Client: How does a small protein grip a patch where exposed aromatic and aliphatic side chains sit among charged groups and loops? My target is an AA1-like domain-containing protein, and I have an 87-residue minibinder.

Target: MKYMTFSFAAMSLAFGLATAVPTPQGGGSPTVTWGVTDFDLYSSASTGEASITFRTTAADNLDPNIYYLCSATVPAEADGGVPTMTRLPCDSPGLSFSFNPATEDSTTFPSLLIYTPSQLGVSVFRRDVLVLNNGTERWMGTSSFGISNIFDA

Starting binder: MSIEVNVVNIRRVPLGPDDRELTIAIFEVKLGGRSGILVLPVSEDRIEEARERIRRFAREEASDEDEEEALIRILRRAQRELANRFQ

This is the structural model for those sequences.
Amino acid sequence: MKYMTFSFAAMSLAFGLATAVPTPQGGGSPTVTWGVTDFDLYSSASTGEASITFRTTAADNLDPNIYYLCSATVPAEADGGVPTMTRLPCDSPGLSFSFNPATEDSTTFPSLLIYTPSQLGVSVFRRDVLVLNNGTERWMGTSSFGISNIFDA
Amino acid sequence: MSIEVNVVNIRRVPLGPDDRELTIAIFEVKLGGRSGILVLPVSEDRIEEARERIRRFAREEASDEDEEEALIRILRRAQRELANRFQ
Repeated sequence: MKYMTFSFAAMSLAFGLATAVPTPQGGGSPTVTWGVTDFDLYSSASTGEASITFRTTAADNLDPNIYYLCSATVPAEADGGVPTMTRLPCDSPGLSFSFNPATEDSTTFPSLLIYTPSQLGVSVFRRDVLVLNNGTERWMGTSSFGISNIFDA
Repeated sequence: MSIEVNVVNIRRVPLGPDDRELTIAIFEVKLGGRSGILVLPVSEDRIEEARERIRRFAREEASDEDEEEALIRILRRAQRELANRFQ
């Protein structure tokens, strides 16, 4: 059995975005990174809605100069928290995303998954990138980041 | 120096034209006062095996360096060596 054949995705360490983030890069292998920009996420009990928006270069035939819009408005949780969002469509055929907030018991981390027809990209964030305060929860992380954890189907 | 490897998320994701299920596990690796995140494709019945392999890498790397540098080497090695090991 050969253990050497795979596509290497560099680690996206959203966990450390507010500090110097250790990123396992380097070596002789090329690294593929999907860009995300203009990321924002907001949820409110008073409106009963959560909205997410961002732009991404994610694609099977990556062009770093082409961004696609991903956005959605969905019902908020009763307390105003951001809900789990599962495979919502983006502004490109075959491109979709999921967003998973941390569980209330704090045993998980928030994550963004972006799906192309043949790949999955995953970004994992620190728990403090979302803060529920007085019926409102909003993105407190960076609005731009890279996704290096990319897996082939 | 203390070493913890925790499974903090498991995601089962239909992917590709046949909607084949990819399972990914998200591991938190703590080394002394530092922690980092490792994302690997791992079949569900092999998650504990993967966790123990990551722990072994952590023990091997922790003997040499400060915590942050050692953590980076652990994460980089695990990503490189384990990405296709446990599917």

Consultant: It must cover the greasy surface while accommodating its polar neighbours. Here, binder strands lie against target Phe109, Leu120, Val124 and Phe151. All structures and outcomes we discuss are predicted, not measured.

Client: Binder Val8, in a loop, rests against target Phe109. Tell me if Val8→Pro compromises predicted binding.

Consultant: It doesn't; it strengthens predicted binding and becomes the baseline, the design that subsequent swaps build on. Proline keeps the contact as the binder shifts, and its ring may usefully stiffen the loop.

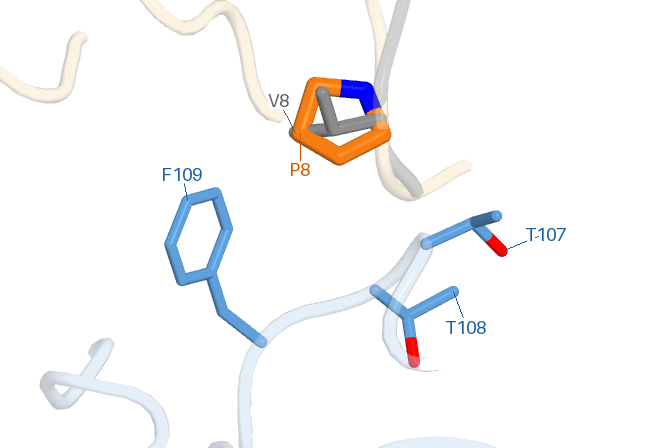
Val8→Pro near target Thr107, Thr108 and Phe109, with the old side chain gray, the new one orange and target residues blue. The close-ups each come from a single predicted structure, whose polar contacts are dashed; a bond that most other predictions lack is treated as absent in the text.

Client: The backbone of binder Pro14, in strand 2, hydrogen-bonds to target Arg87. Would the Pro14→Asp mutant be expected to bind less well than the baseline?

Consultant: Yes, far weaker binding is predicted, with no reliable placement. Aspartate might seem suited to arginine, but the bond uses the backbone, which proline probably holds in shape.

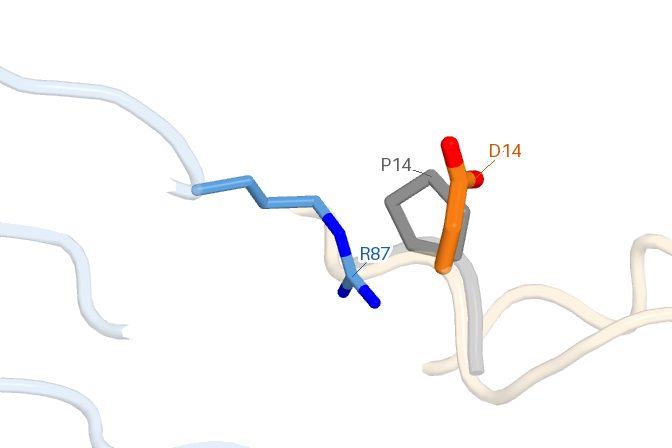
Pro14→Asp beside target Arg87.

Client: Binder Pro8 meets target Phe109, while Ser35 in binder strand 4 grazes target Leu13. Would you expect Pro8→Leu/Ser35→Tyr to help engagement?

Consultant: No, it should hinder it severely, and no convincing complex emerges. A looser loop or the bulky tyrosine could be responsible; this mutant cannot separate them.

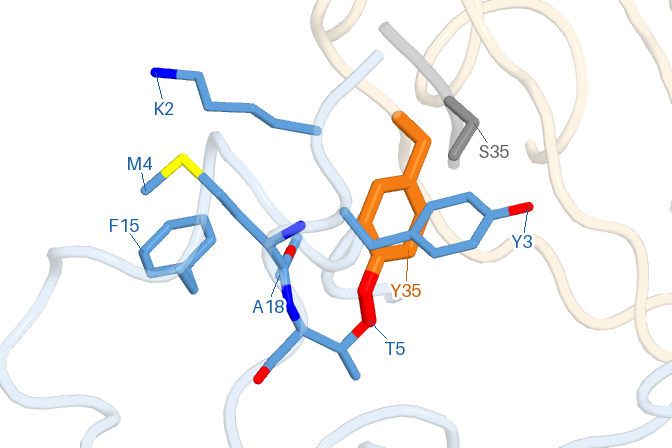
Ser35→Tyr with target Tyr3, Met4, Phe15 and Ala18.

Client: Binder Glu28, in strand 3, also lies against target Phe109. Does Glu28→Arg compromise modelled binding?

Consultant: Yes, predicted binding is badly compromised, and the binder finds no dependable position. Reversing the charge near target Arg127 may cause repulsion.

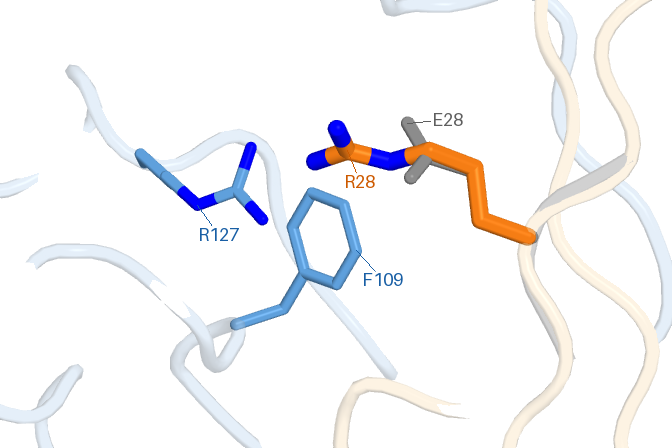
Glu28→Arg overlaid on the earlier pose, with target Phe109 and Arg127.

Client: Leu22 in binder strand 3 skims target Leu120 and Phe151, as binder Ser35 does target Leu13. Would the Leu22→Ile/Ser35→His mutant be expected to bind less well?

Consultant: Yes, weaker binding is predicted. In a shifted pose, the isoleucine brushes target Leu120 and the histidine target Val21. Binder Asp19 gains a salt bridge to target Arg87, but binder Val13 and Ile24 lose target Tyr115 and Phe151, respectively. The lost aromatic packing may outweigh the new charge pair.

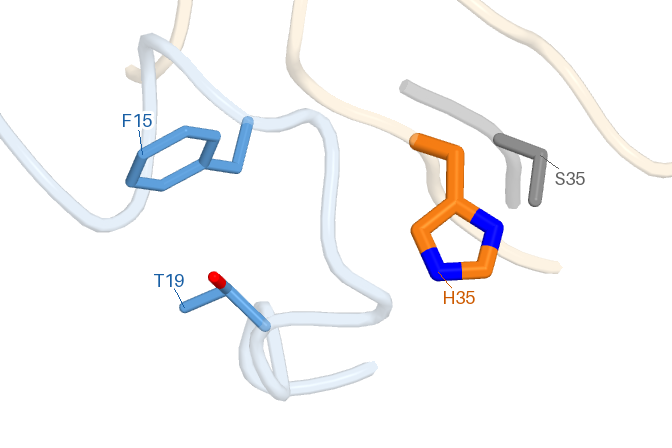
Ser35→His with target Phe15 and Thr19.

Client: Back to binder Glu28, against target Phe109. Would you expect Glu28→Ser to help?

Consultant: No, it should greatly hinder engagement, leaving no credible docking. Serine may be too short to reach the ring. Since the long arginine also fares poorly, both reach and negative charge may matter.

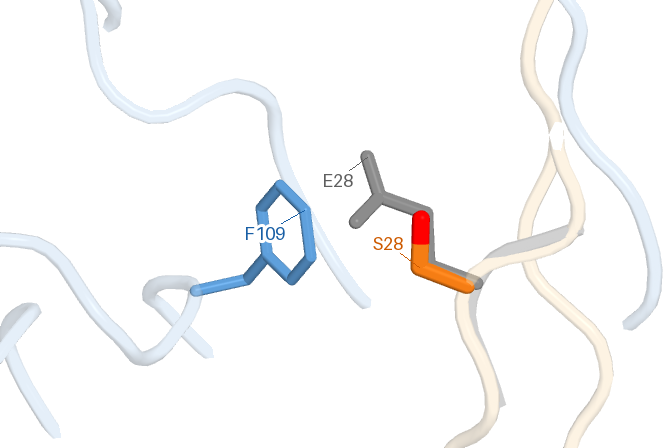
Glu28→Ser overlaid on the earlier pose, beside target Phe109.

Client: Binder Leu38, in strand 4, has no stable contact, and binder Glu68, in helix 2, touches target Leu13. Tell me if Leu38→Ile/Glu68→Tyr compromises predicted binding.

Consultant: It doesn't; modelled binding improves, and both swaps enter the baseline. The binder moves, its isoleucine just reaching target Gly26 and its tyrosine finding no lasting partner. These contacts don't explain the gain.

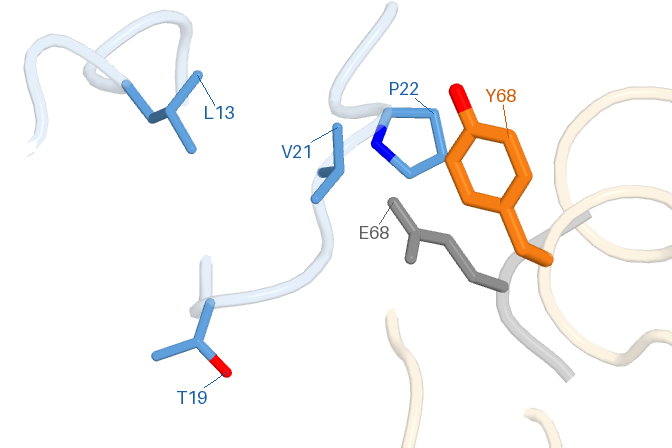
Glu68→Tyr with target Leu13, Thr19, Val21 and Pro22.

Client: Binder Pro8 contacts target Phe109, and binder Pro14 bonds to target Arg87. Would the Pro8→Arg/Pro14→Glu mutant be expected to bind less well?

Consultant: Yes, much weaker binding is predicted, without a trustworthy arrangement. Removing both rings plausibly loosens the backbone, though neither swap can be blamed alone.

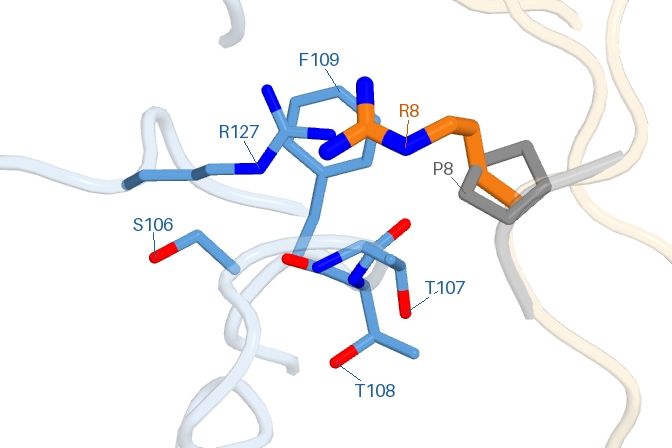
Pro8→Arg overlaid on the earlier pose, near target Thr108, Phe109 and Arg127.

Client: Binder Tyr68 has no consistent target contact. Would you expect the reversal, Tyr68→Glu, to help?

Consultant: No, it should hinder engagement greatly. The binder repositions, with the glutamate grazing target Met4. Binder Val13 gains target Leu113, while binder Leu15 loses target Gln119. So tyrosine matters in this baseline, perhaps by influencing how the helix sits.

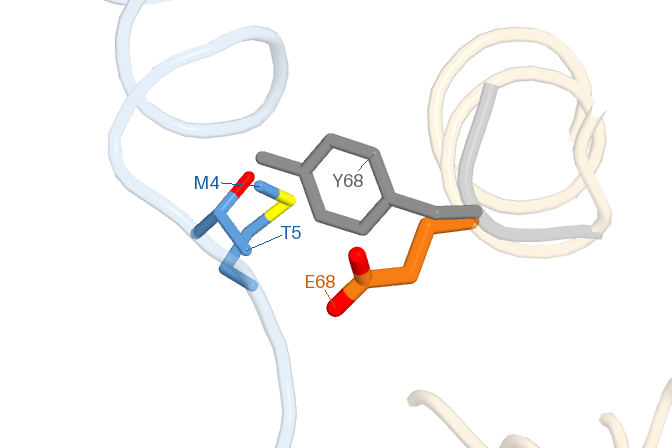
Tyr68→Glu near target Met4 and Thr5, with the old binder overlaid on the new pose.

Client: Binder Arg20, in strand 3, also lacks a regular target partner. Tell me if Arg20→Gln compromises computed binding.

Consultant: Yes, predicted binding is compromised. Glutamine finds no partner either, although the pose changes and binder Leu15 picks up target Ser118. The contacts leave this loss unexplained.

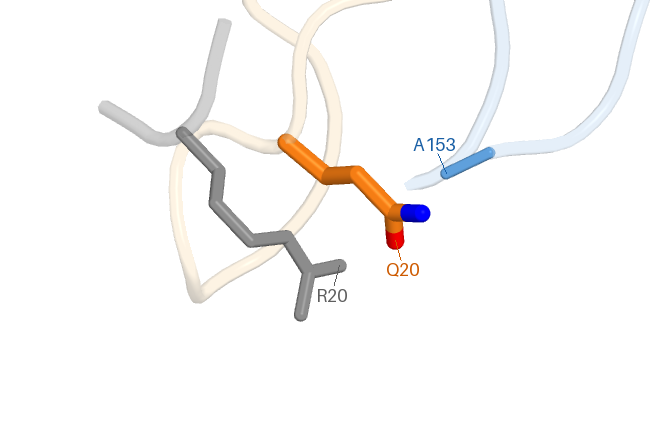
Arg20→Gln with target Ala153.

Client: Suppose only binder Pro8 changes, beside target Phe109. Would the Pro8→Ala mutant be expected to bind less well than the baseline?

Consultant: Yes, far weaker binding is predicted, and the placement becomes uncertain. With valine also inferior, proline's constrained backbone looks more important than simply having a nonpolar side chain.

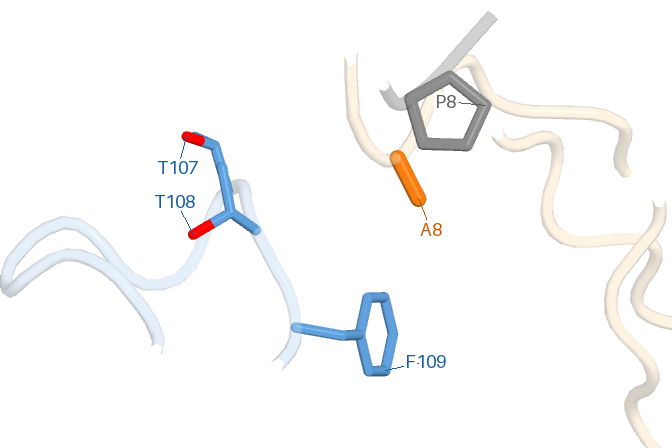
Pro8→Ala near target Thr107, Thr108 and Phe109.

Client: Now pair that with a swap at binder Leu22, which skims target Leu120 and Phe151. Would you expect Pro8→Ala/Leu22→Lys to help?

Consultant: No, engagement should suffer heavily. In an altered pose, the alanine meets target Phe109 and the lysine target Ala153, but binder Leu15 loses target Gln119. Lysine apparently cannot make up for the missing proline.

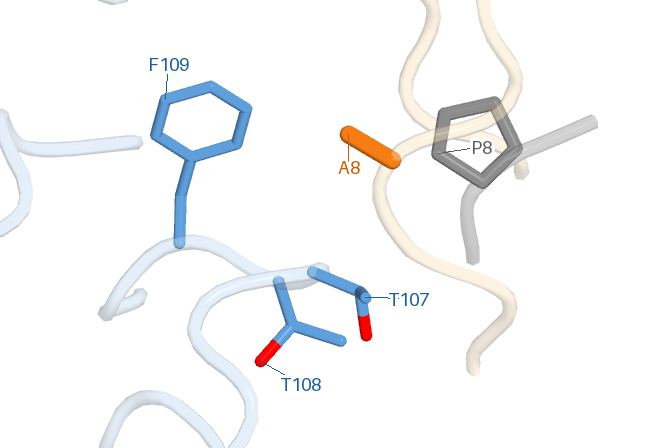
Pro8→Ala in the double mutant, with target Thr107, Thr108 and Phe109.

Client: Binder Ala83, in helix 2, makes no persistent contact. Does Ala83→Leu compromise predicted binding?

Consultant: No, it strengthens computed binding and joins the baseline. Leucine has no steady contact either, but the binder resettles. Its Arg46 and Arg53 hydrogen-bond to the backbones of target Asp152 and Ile150, respectively, and its Arg53 meets target Phe151, while its Ile24 leaves target Leu120. The benefit seems indirect.

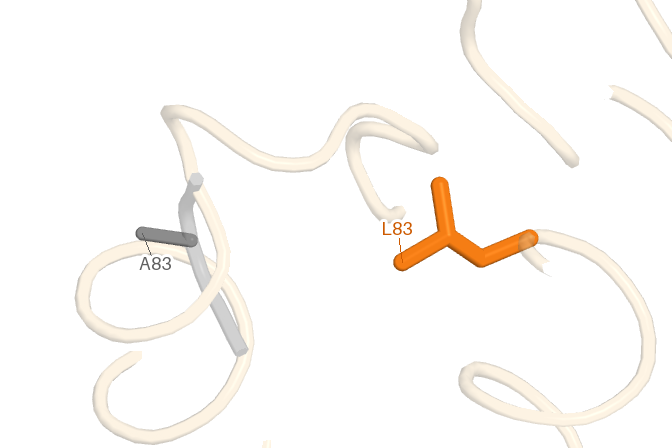
Ala83→Leu with the old binder overlaid on the new pose and no target residue near enough to draw.

Client: In binder strand 2, Arg11 touches and hydrogen-bonds to target Asn100, and Leu15 lies against target Gln119, Leu120 and Ala153. Binder Ile38 has no stable contact. Would the Arg11→Leu/Leu15→Phe/Ile38→Leu mutant be expected to bind less well?

Consultant: No; better binding is predicted, and this mutant becomes the baseline. The phenylalanine keeps those neighbours and adds target Tyr115 and Asp152. Binder Leu11 brushes target Asn100, Ser111, Leu113 and Val122, and binder Leu38 grazes target Ala20.

As the pose adjusts, binder Val13 reaches target Leu113, and binder Ile37 meets target Leu17 and pairs backbones with target Ala18. Binder Arg46 and Arg53 lose their hydrogen bonds, and binder Leu22 loses its packing against target Phe151. Broader nonpolar coverage may explain the gain, but the swaps share the credit.

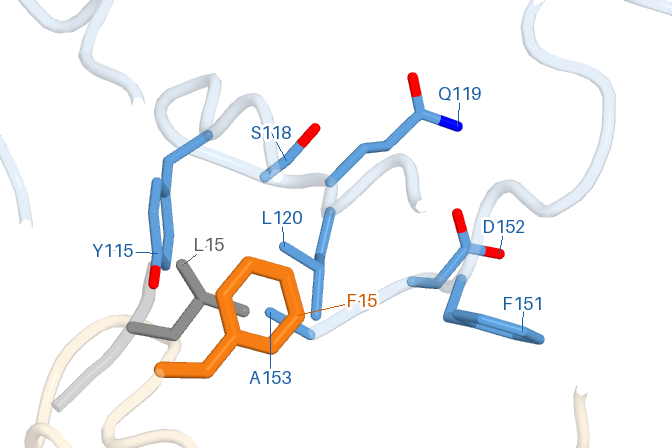
Leu15→Phe among target Tyr115, Gln119, Leu120, Asp152 and Ala153.

Client: Binder Phe15 now spans that patch, from target Tyr115 across to Ala153. Would you expect Phe15→Asp to help?

Consultant: No, it should hinder engagement severely. Aspartate retains only target Ala153. The displaced binder loses its Val13 contact with target Leu113 and its Ile37 backbone bonds to target Ala18 and Ala20. A short, charged group probably covers this surface poorly and may repel target Asp152.

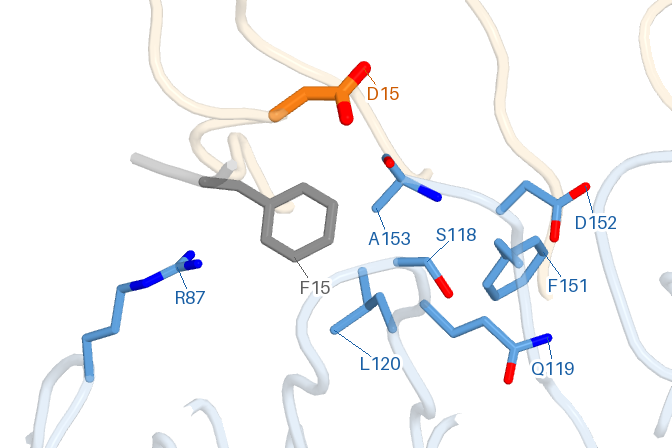
Phe15→Asp with target Gln119, Leu120, Asp152 and Ala153.

Client: Binder Leu11 only brushes target Asn100, Ser111, Leu113 and Val122. Tell me if Leu11→Val compromises modelled binding.

Consultant: Yes, predicted binding weakens. Valine grazes only target Leu113. Binder Val13 loses that same residue, binder Ile37 its bond to target Ala20, and binder Leu75 its contact with target Ala18. Leucine's extra reach may support the surrounding interface.

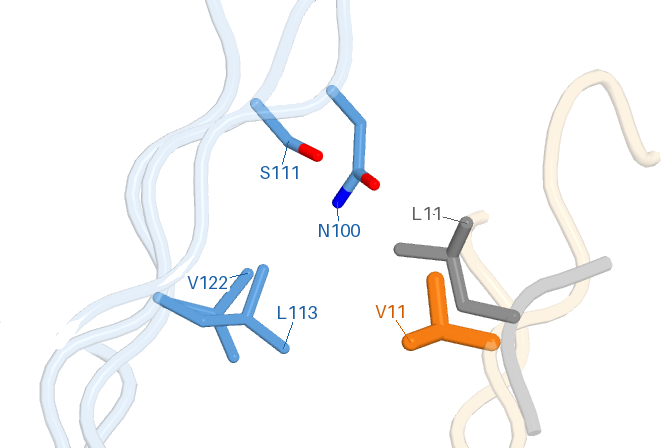
Leu11→Val with target Asn100, Ser111, Leu113 and Val122.

Client: Binder Asn9, in strand 2, touches target Thr108 and bonds to the backbone of target Phe109. Binder Phe15 covers the patch around target Leu120, and Gln79 in binder helix 2 meets target Ala20. Would the Asn9→Gln/Phe15→Leu/Gln79→Asn mutant be expected to bind less well?

Consultant: Yes, far weaker binding is predicted. The new glutamine preserves both interactions, but the leucine keeps only target Ala153 and the asparagine skims target Gly26. The binder shifts, its Pro8 leaving target Phe109 and its Ile37 leaving target Leu17 and Ala18. Losing the aromatic ring plausibly contributes, though no swap is isolated.

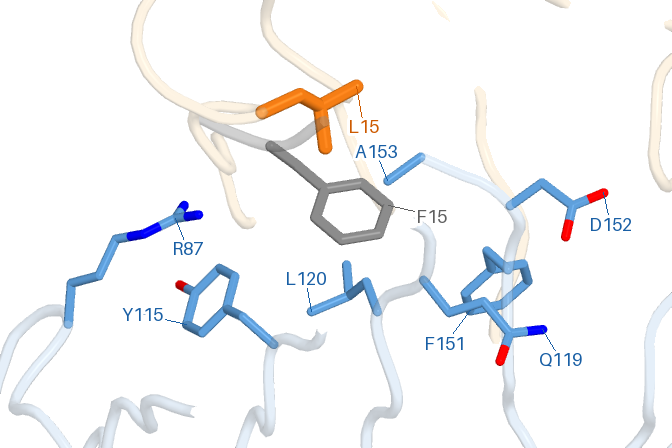
Phe15→Leu with target Tyr115, Leu120, Phe151 and Ala153.

Client: Which design comes out best overall?

Consultant: The one carrying Val8→Pro/Arg11→Leu/Leu15→Phe/Glu68→Tyr/Ala83→Leu, with position 38 back at leucine. It is predicted to bind far better than the start, through a confidently modelled interface.

Final binder: MSIEVNVPNILRVPFGPDDRELTIAIFEVKLGGRSGILVLPVSEDRIEEARERIRRFAREEASDEDEYEALIRILRRAQRELLNRFQ

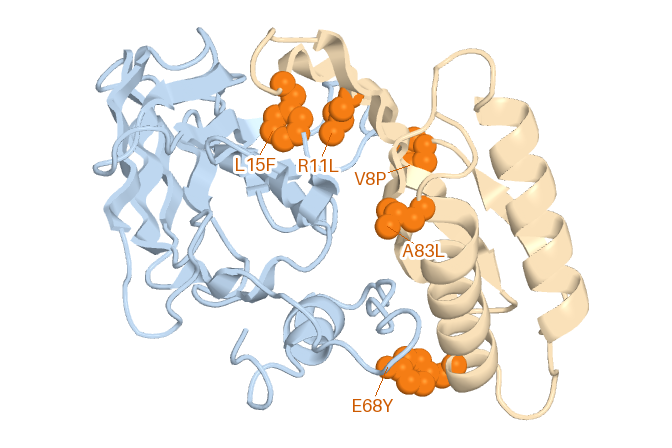
The final complex, with the target pale blue, the binder pale orange and side chains that differ from the start as orange spheres.

Client: So what does this target want from a binder?

Consultant: The predictions favor broad nonpolar coverage on a constrained backbone. Binder Pro8, Asn9 and Glu28 gather around target Phe109. An aromatic ring at binder position 15 joins Val13 over target Tyr115 and Leu120, with leucine preferred to valine at binder position 11. The binder's Pro14 backbone and Asp19 hold target Arg87.

Binder Ile24, Ile26, Val39, Pro41 and, in this final pose, Leu83 cover the surface around target Val124 and Phe151. Binder Ser35 and Ile37 pair backbones with the target loop around Ala18, which binder helix 2 also covers. Many of these roles rest on the modelled structure alone.

The predictions argue against replacing binder Pro8 or Pro14, putting arginine or serine at 28, or placing aspartate at 15. They also favor keeping binder Tyr68 and Arg20, so lacking a target contact does not make a residue safe to swap.